# Fitting a minibinder to a DUF3164 family protein

The site on this DUF3164 family protein from Spirosomataceae poses a mixed chemical problem. Its helices display oily and aromatic side chains among serines and charged residues, so a binder has to cover the greasy parts without stranding polar groups away from water.

Target sequence: MEALYAERQNAKRKQAEEKRDSYESLRHQVVTDSVKYAVDMYETMKTAHGNIMSNMLGFRELMNEFGDLPKNSQGGFSILNKEGNLKTILKIRKIGEFDERADLAEQHIRIFLEKEIKASSPDAYDMILALLERKKGKLEYSRVMTILQYESRFTDQDWKKGCELLKESFRVIDSKYYLEFEQRDENGVWQRIDLNFASFQYKTSSVA

Starting binder: MDDDDDDDDDDDEDEMIFAQLLLLLLPLIINAKKQGRKATIEDAESILREARRENPDVTDDMIERAMRFFREVVEAQR

A model of the two together, with the target as the first chain:
């Protein structure tokens, strides 16, 4: 009786250990397999990106020789295939630094906004000044260019001086290039080819 | 090697577009104040509708938020 009972308790213990081992093995397999897929896709995308960038930059030189390069693109462009149903887009975002004159520029722009909108719309005042907020101690080029896009819309002297100082304080230190791809669907509508896992939707329910 | 915040620039683009909408509305607000009158909701809606037509990245949510700020400005002028 006691030996039979002990044998049953040992069998239960071994069974629980085997279930735990199986669970941990499955966990390992799920993670390892999923990361392997991600690594393989990452390397494929990295290689494709490098090849496409090289080809697009090389073709940009040909466009320049033919006088076909768009003027206000800062070196970005898009091209179509012969059928007009595939498009490759190269975008450029410049990265720059602003010297100490940018602090004085911000003061002038702040004075302008305080005169015109702070009392009546503190939220709009804050949102516009957020364009001059520093990330890691640096102004953001694209945000400053947004302000400068509207330079001519106001004749206030603090606004004009602030915009002048922003332009004088700036220099380009780098550029980032972005590739986008589009194709026409069956209805002739351009559809972006989204290469981000976050763009995929996993559905567990029927829509129709 | 500086990579701590910000490669999720979708939010930054949305904030930049939204600030552009506010900058488009400022002349309307400033000119009405100089004339001693209120800026109209219809004029603001017209400006924002044209902005959406010209830039497809402008969303209905951004327009609604910009209109909310505009209404706050008009109400504060009372």

The binder has 78 residues, so any residue numbered above 100 belongs to the target. Every structure and outcome here is computed, not measured.

## D2->Y + K33->R

Problem: How does D2->Y + K33->R affect binding to the target?

Solution: Predicted binding is enhanced, and both mutations are kept. The starting design cannot be placed reliably on the target. In the mutant, R33 on the binder's first helix forms a salt bridge with E116 and a hydrogen bond to its backbone, while Y2, in a loop, finds no lasting partner. Arginine's several hydrogen-bond donors may help, but neither mutation is tested alone.

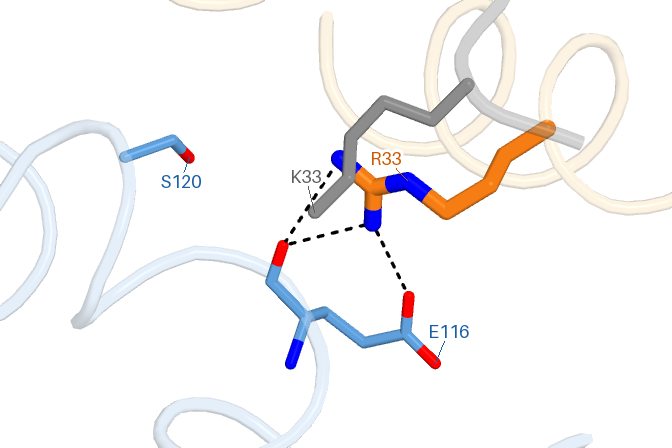
K33->R beside target E116 and S120, with the old side chain gray, the new one orange and target residues blue. Here and below, any dashes link polar atoms that lie close in one sampled model; the text counts only contacts that most of the models share.

## K34->D

Problem: Does K34->D bring stronger binding than the best design so far?

Solution: No, predicted binding is about equal, so K34 stays. This first-helix lysine only grazes T155, and aspartate holds no contact, which may be why reversing the charge matters little. Elsewhere, binder P27 gains packing against R153.

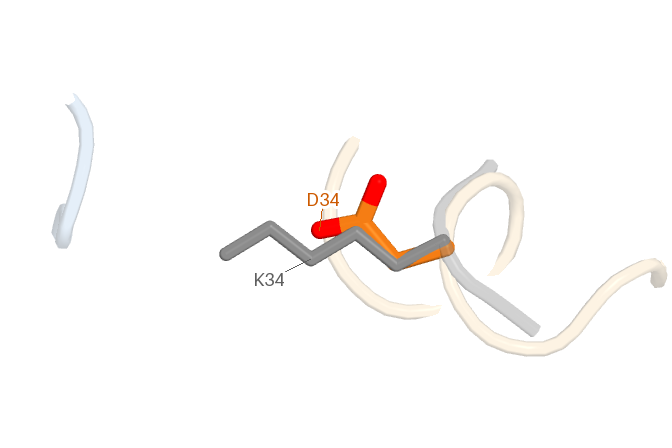
K34->D, with the old binder laid onto the new pose and no target residue near enough to draw.

## D9->E + L23->A

Problem: Should D9->E + L23->A be avoided?

Solution: Yes, predicted binding drops sharply, and the pair is discarded. The mutant has no reliable placement. Beforehand, on the first helix, D9 sits near the like-charged E140 and L23 nestles against I128 and Y150. Alanine probably leaves a hydrophobic gap, though D9->E may share the blame.

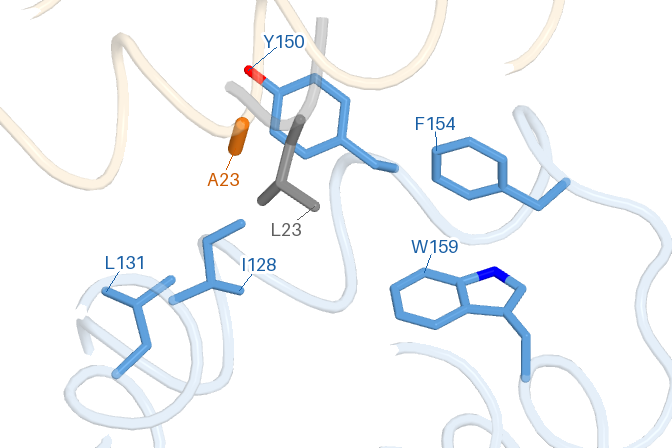
L23->A among target I128, L131, Y150, F154 and W159.

## V73->I

Problem: Gain, loss or no change from V73->I?

Solution: A predicted gain, which is carried forward. On the third helix, valine scarcely reaches S120 and S121, whereas isoleucine rests against both. One extra carbon seems to close a small gap, as even polar serines offer a surface for packing.

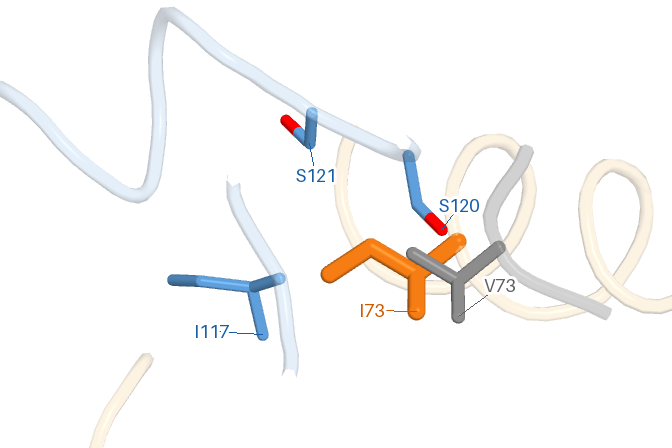
V73->I beside target I117, S120 and S121.

## L24->Q + R33->Y + I73->W

Problem: Does L24->Q + R33->Y + I73->W disrupt association with the target?

Solution: Yes, modelled association is severely disrupted, and the mutant is dropped. No dependable pose remains. The mutations replace the leucine lying against Y150, remove the charge paired with E116, and put a bulky ring where isoleucine meets S120 and S121. Any of these could contribute.

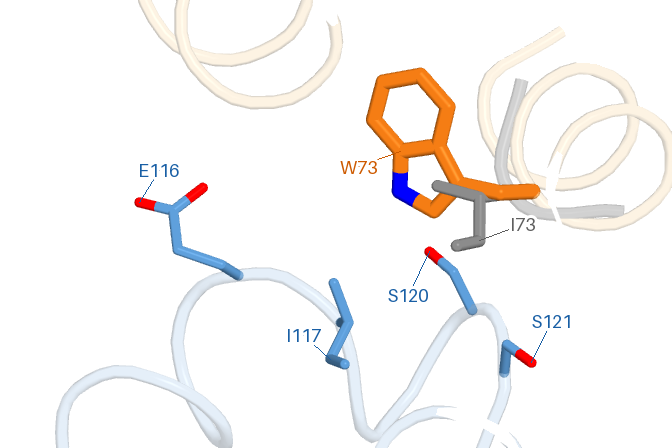
I73->W, with the mutant laid onto the earlier pose, near target E116, I117, S120 and S121.

## D5->W + L24->M + E72->T

Problem: Does D5->W + L24->M + E72->T outperform the best design so far?

Solution: No, they are predicted to perform alike, and nothing is kept. Loop position 5 loses a faint touch with K136. Methionine, also hydrophobic, takes over leucine's packing against Y150. On the third helix, E72 only brushes S120 and S121, and threonine still brushes S120, so little seems to be lost.

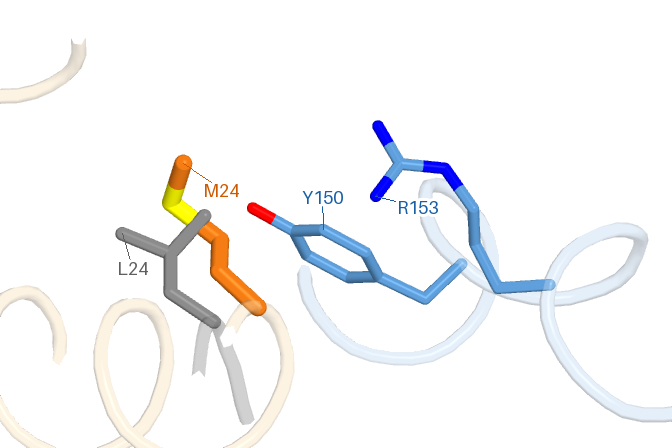
L24->M beside target Y150 and R153.

## P27->V

Problem: What is the binding consequence of P27->V?

Solution: Predicted binding is greatly enhanced, making this the best design so far. Proline contacts F154, while valine contacts both R153 and F154. Valine also restores the backbone NH that proline lacks, which may steady the first helix. Elsewhere, binder Q20 gains a backbone hydrogen bond to Y150 and E72 settles against S121, although R33 loses its hydrogen bond to the E116 backbone.

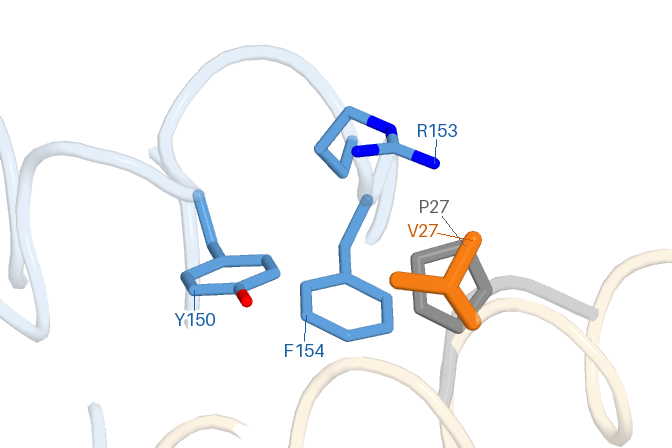
P27->V beside target Y150, R153 and F154.

## F18->Y + A19->S

Problem: Does F18->Y + A19->S strengthen binding?

Solution: No, predicted binding weakens greatly, and both are rejected. These first-helix positions keep their partners, M127 and L131 respectively, but each brings a hydroxyl to an oily surface, where shedding water is probably costly. The third helix also loses packing, of F69 against M127, E72 against S121 and I73 against S120. The two mutations' effects cannot be separated.

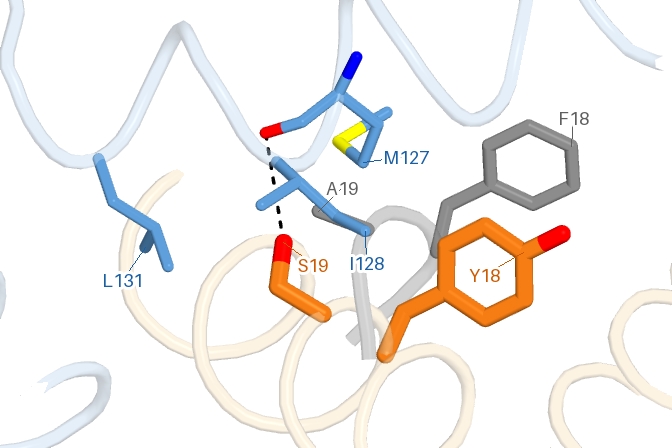
F18->Y + A19->S near target M127, I128 and L131.

## D12->E + L24->D

Problem: Should D12->E + L24->D be avoided?

Solution: Not necessarily; it is predicted to be neutral, though it is not kept. On the first helix, D12 forms salt bridges with K135 and R143. The longer glutamate keeps the first and makes a backbone hydrogen bond to R143, but approaches the negative E140. D24 retains packing against Y150 and adds a hydrogen bond to it, while E72 and I73 lose some serine packing.

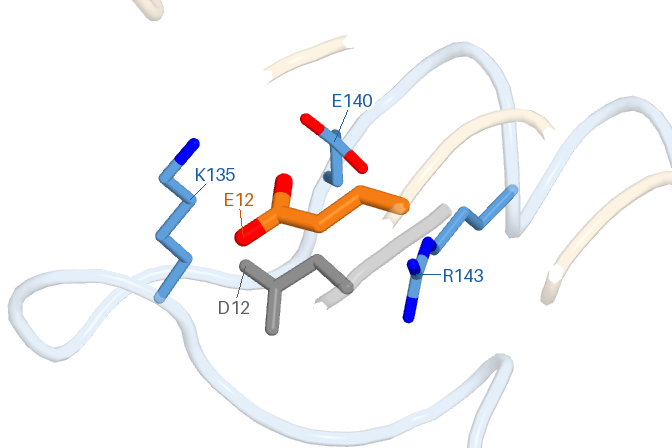
D12->E near target K135, E140 and R143.

## L24->D

Problem: Gain, loss or no change from L24->D alone?

Solution: Essentially no predicted change, so leucine stays. Aspartate lies against Y150 as leucine does, and again hydrogen-bonds to it. That bond may be offset by the lost packing of E72 against S121 and I73 against S120.

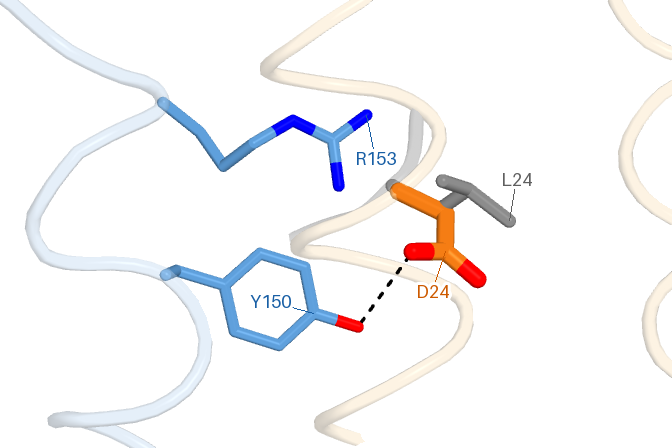
L24->D beside target Y150 and R153.

## E72->L

Problem: Does E72->L disrupt association?

Solution: Yes, modelled association suffers badly, and glutamate stays. By now E72 both presses against S121 and hydrogen-bonds to it. Leucine's side chain cannot make that bond and merely skims S120. Threonine is tolerated in an earlier triple mutant, perhaps because it is polar, or because E72 is only loosely engaged at that stage.

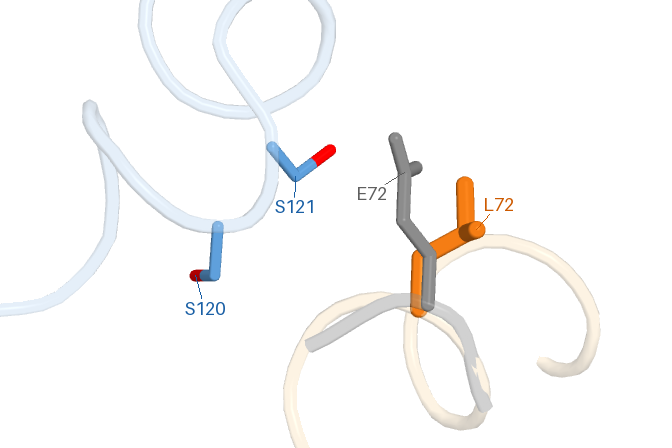
E72->L beside target S120 and S121.

## D6->P

Problem: Does D6->P outperform the best design so far?

Solution: No, their computed binding is similar, so D6 remains. Neither residue at this loop position holds on to the target. Farther away, binder Q77 gains packing against S120 while L26 loses it against I117.

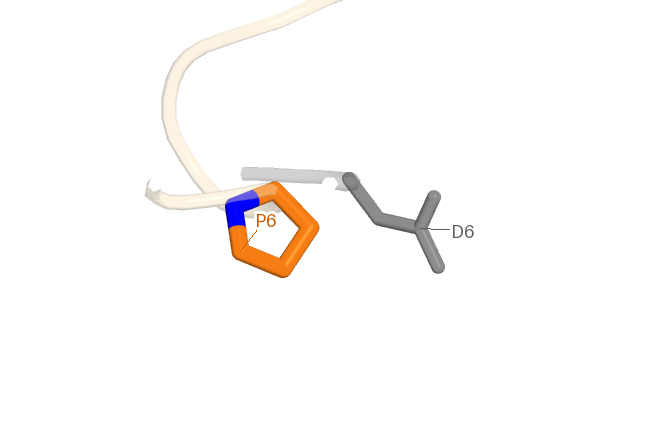
D6->P, with no target residue close enough to draw.

## D8->L + D12->E + R65->E

Problem: What does D8->L + D12->E + R65->E do to binding?

Solution: Predicted binding is enhanced, and all three are kept. Position 8, on the first helix, has no stable partner before or after. E12 keeps the K135 salt bridge, loses the one with R143 and nears E140. Position 65, on the third helix, gives up a glancing contact with M127. These contacts do not explain the gain, and no single mutation can be credited.

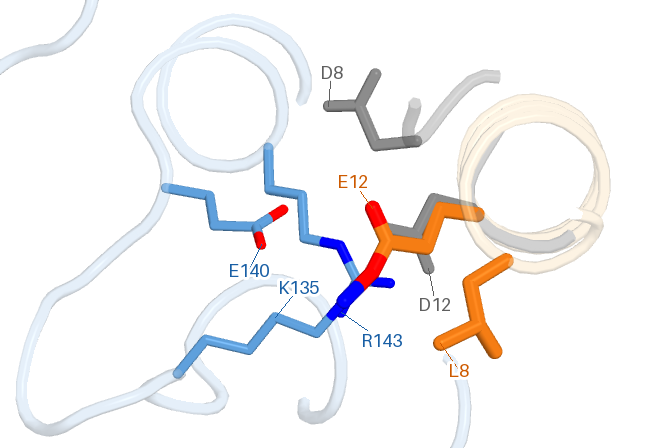
D8->L + D12->E, with the old binder laid onto the new pose, and target K135, E140 and R143.

## Q20->E

Problem: Does Q20->E bring about stronger binding?

Solution: No, predicted binding roughly matches the best design so far, and Q20 stays. Similar in shape, both residues fit against T146 and Y150 from the first helix. Glutamate gives up the hydrogen bond to Q149 but still makes one to Y150.

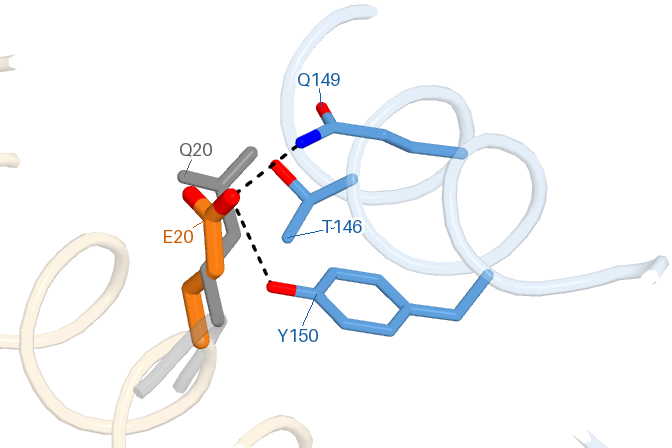
Q20->E among target T146, Q149 and Y150.

## L26->M

Problem: Should L26->M be avoided?

Solution: Not necessarily; the prediction is neutral, and leucine is retained. From the first helix, L26 contacts F112, E116, I117 and F154. Methionine trades E116 for L113, apparently filling this largely hydrophobic patch about as well.

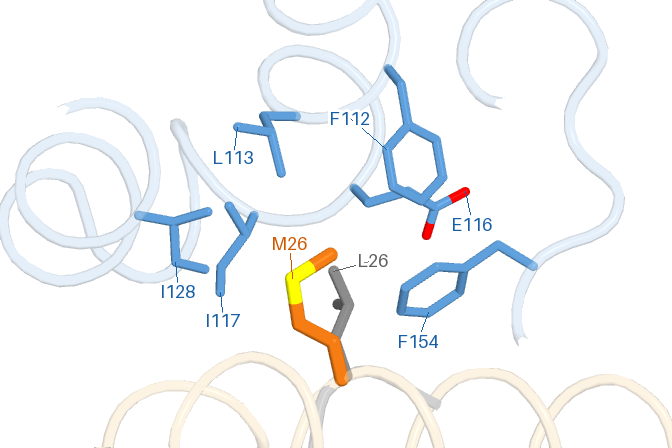
L26->M among target F112, L113, E116, I117, I128 and F154.

## What this target wants

The best design overall carries D2->Y + D8->L + D12->E + P27->V + K33->R + R65->E + V73->I. It is predicted to bind far better than the start, with a confidently modelled interface.

Final sequence: MYDDDDDLDDDEEDEMIFAQLLLLLLVLIINARKQGRKATIEDAESILREARRENPDVTDDMIEEAMRFFREIVEAQR

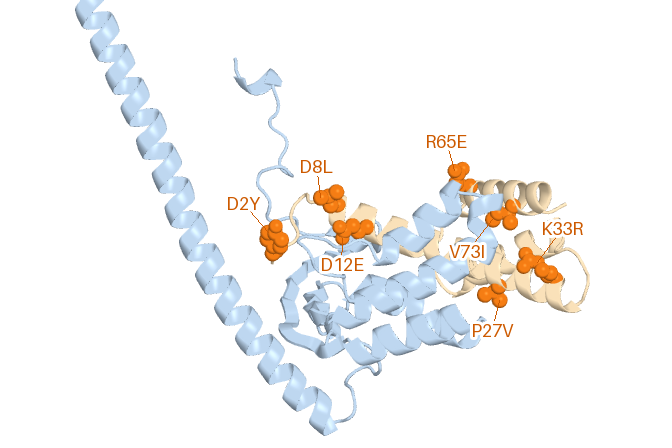
The final complex, with the target pale blue, the binder pale orange and side chains that differ from the start as orange spheres.

The predictions favor a hydrophobic face on the first helix. M16, F18, A19, L22 and L23 cover the region around target M127, I128 and L131, while L26, V27 and I30 gather around F154. Charged residues flank this face, with E12 and E15 pairing with K135 and R143, and R33 with E116. From the third helix, F69 reaches M127, and the target's serines favor isoleucine over valine at 73 and a hydrogen-bonding glutamate over leucine at 72.

There is room for glutamate at 20, methionine or aspartate at 24, and methionine at 26. The predictions argue against proline at 27 and leucine at 72. Less certainly, since these mutations come in groups, they also discourage shrinking L23, adding hydroxyls at 18 and 19, and combining Q24, Y33 and W73.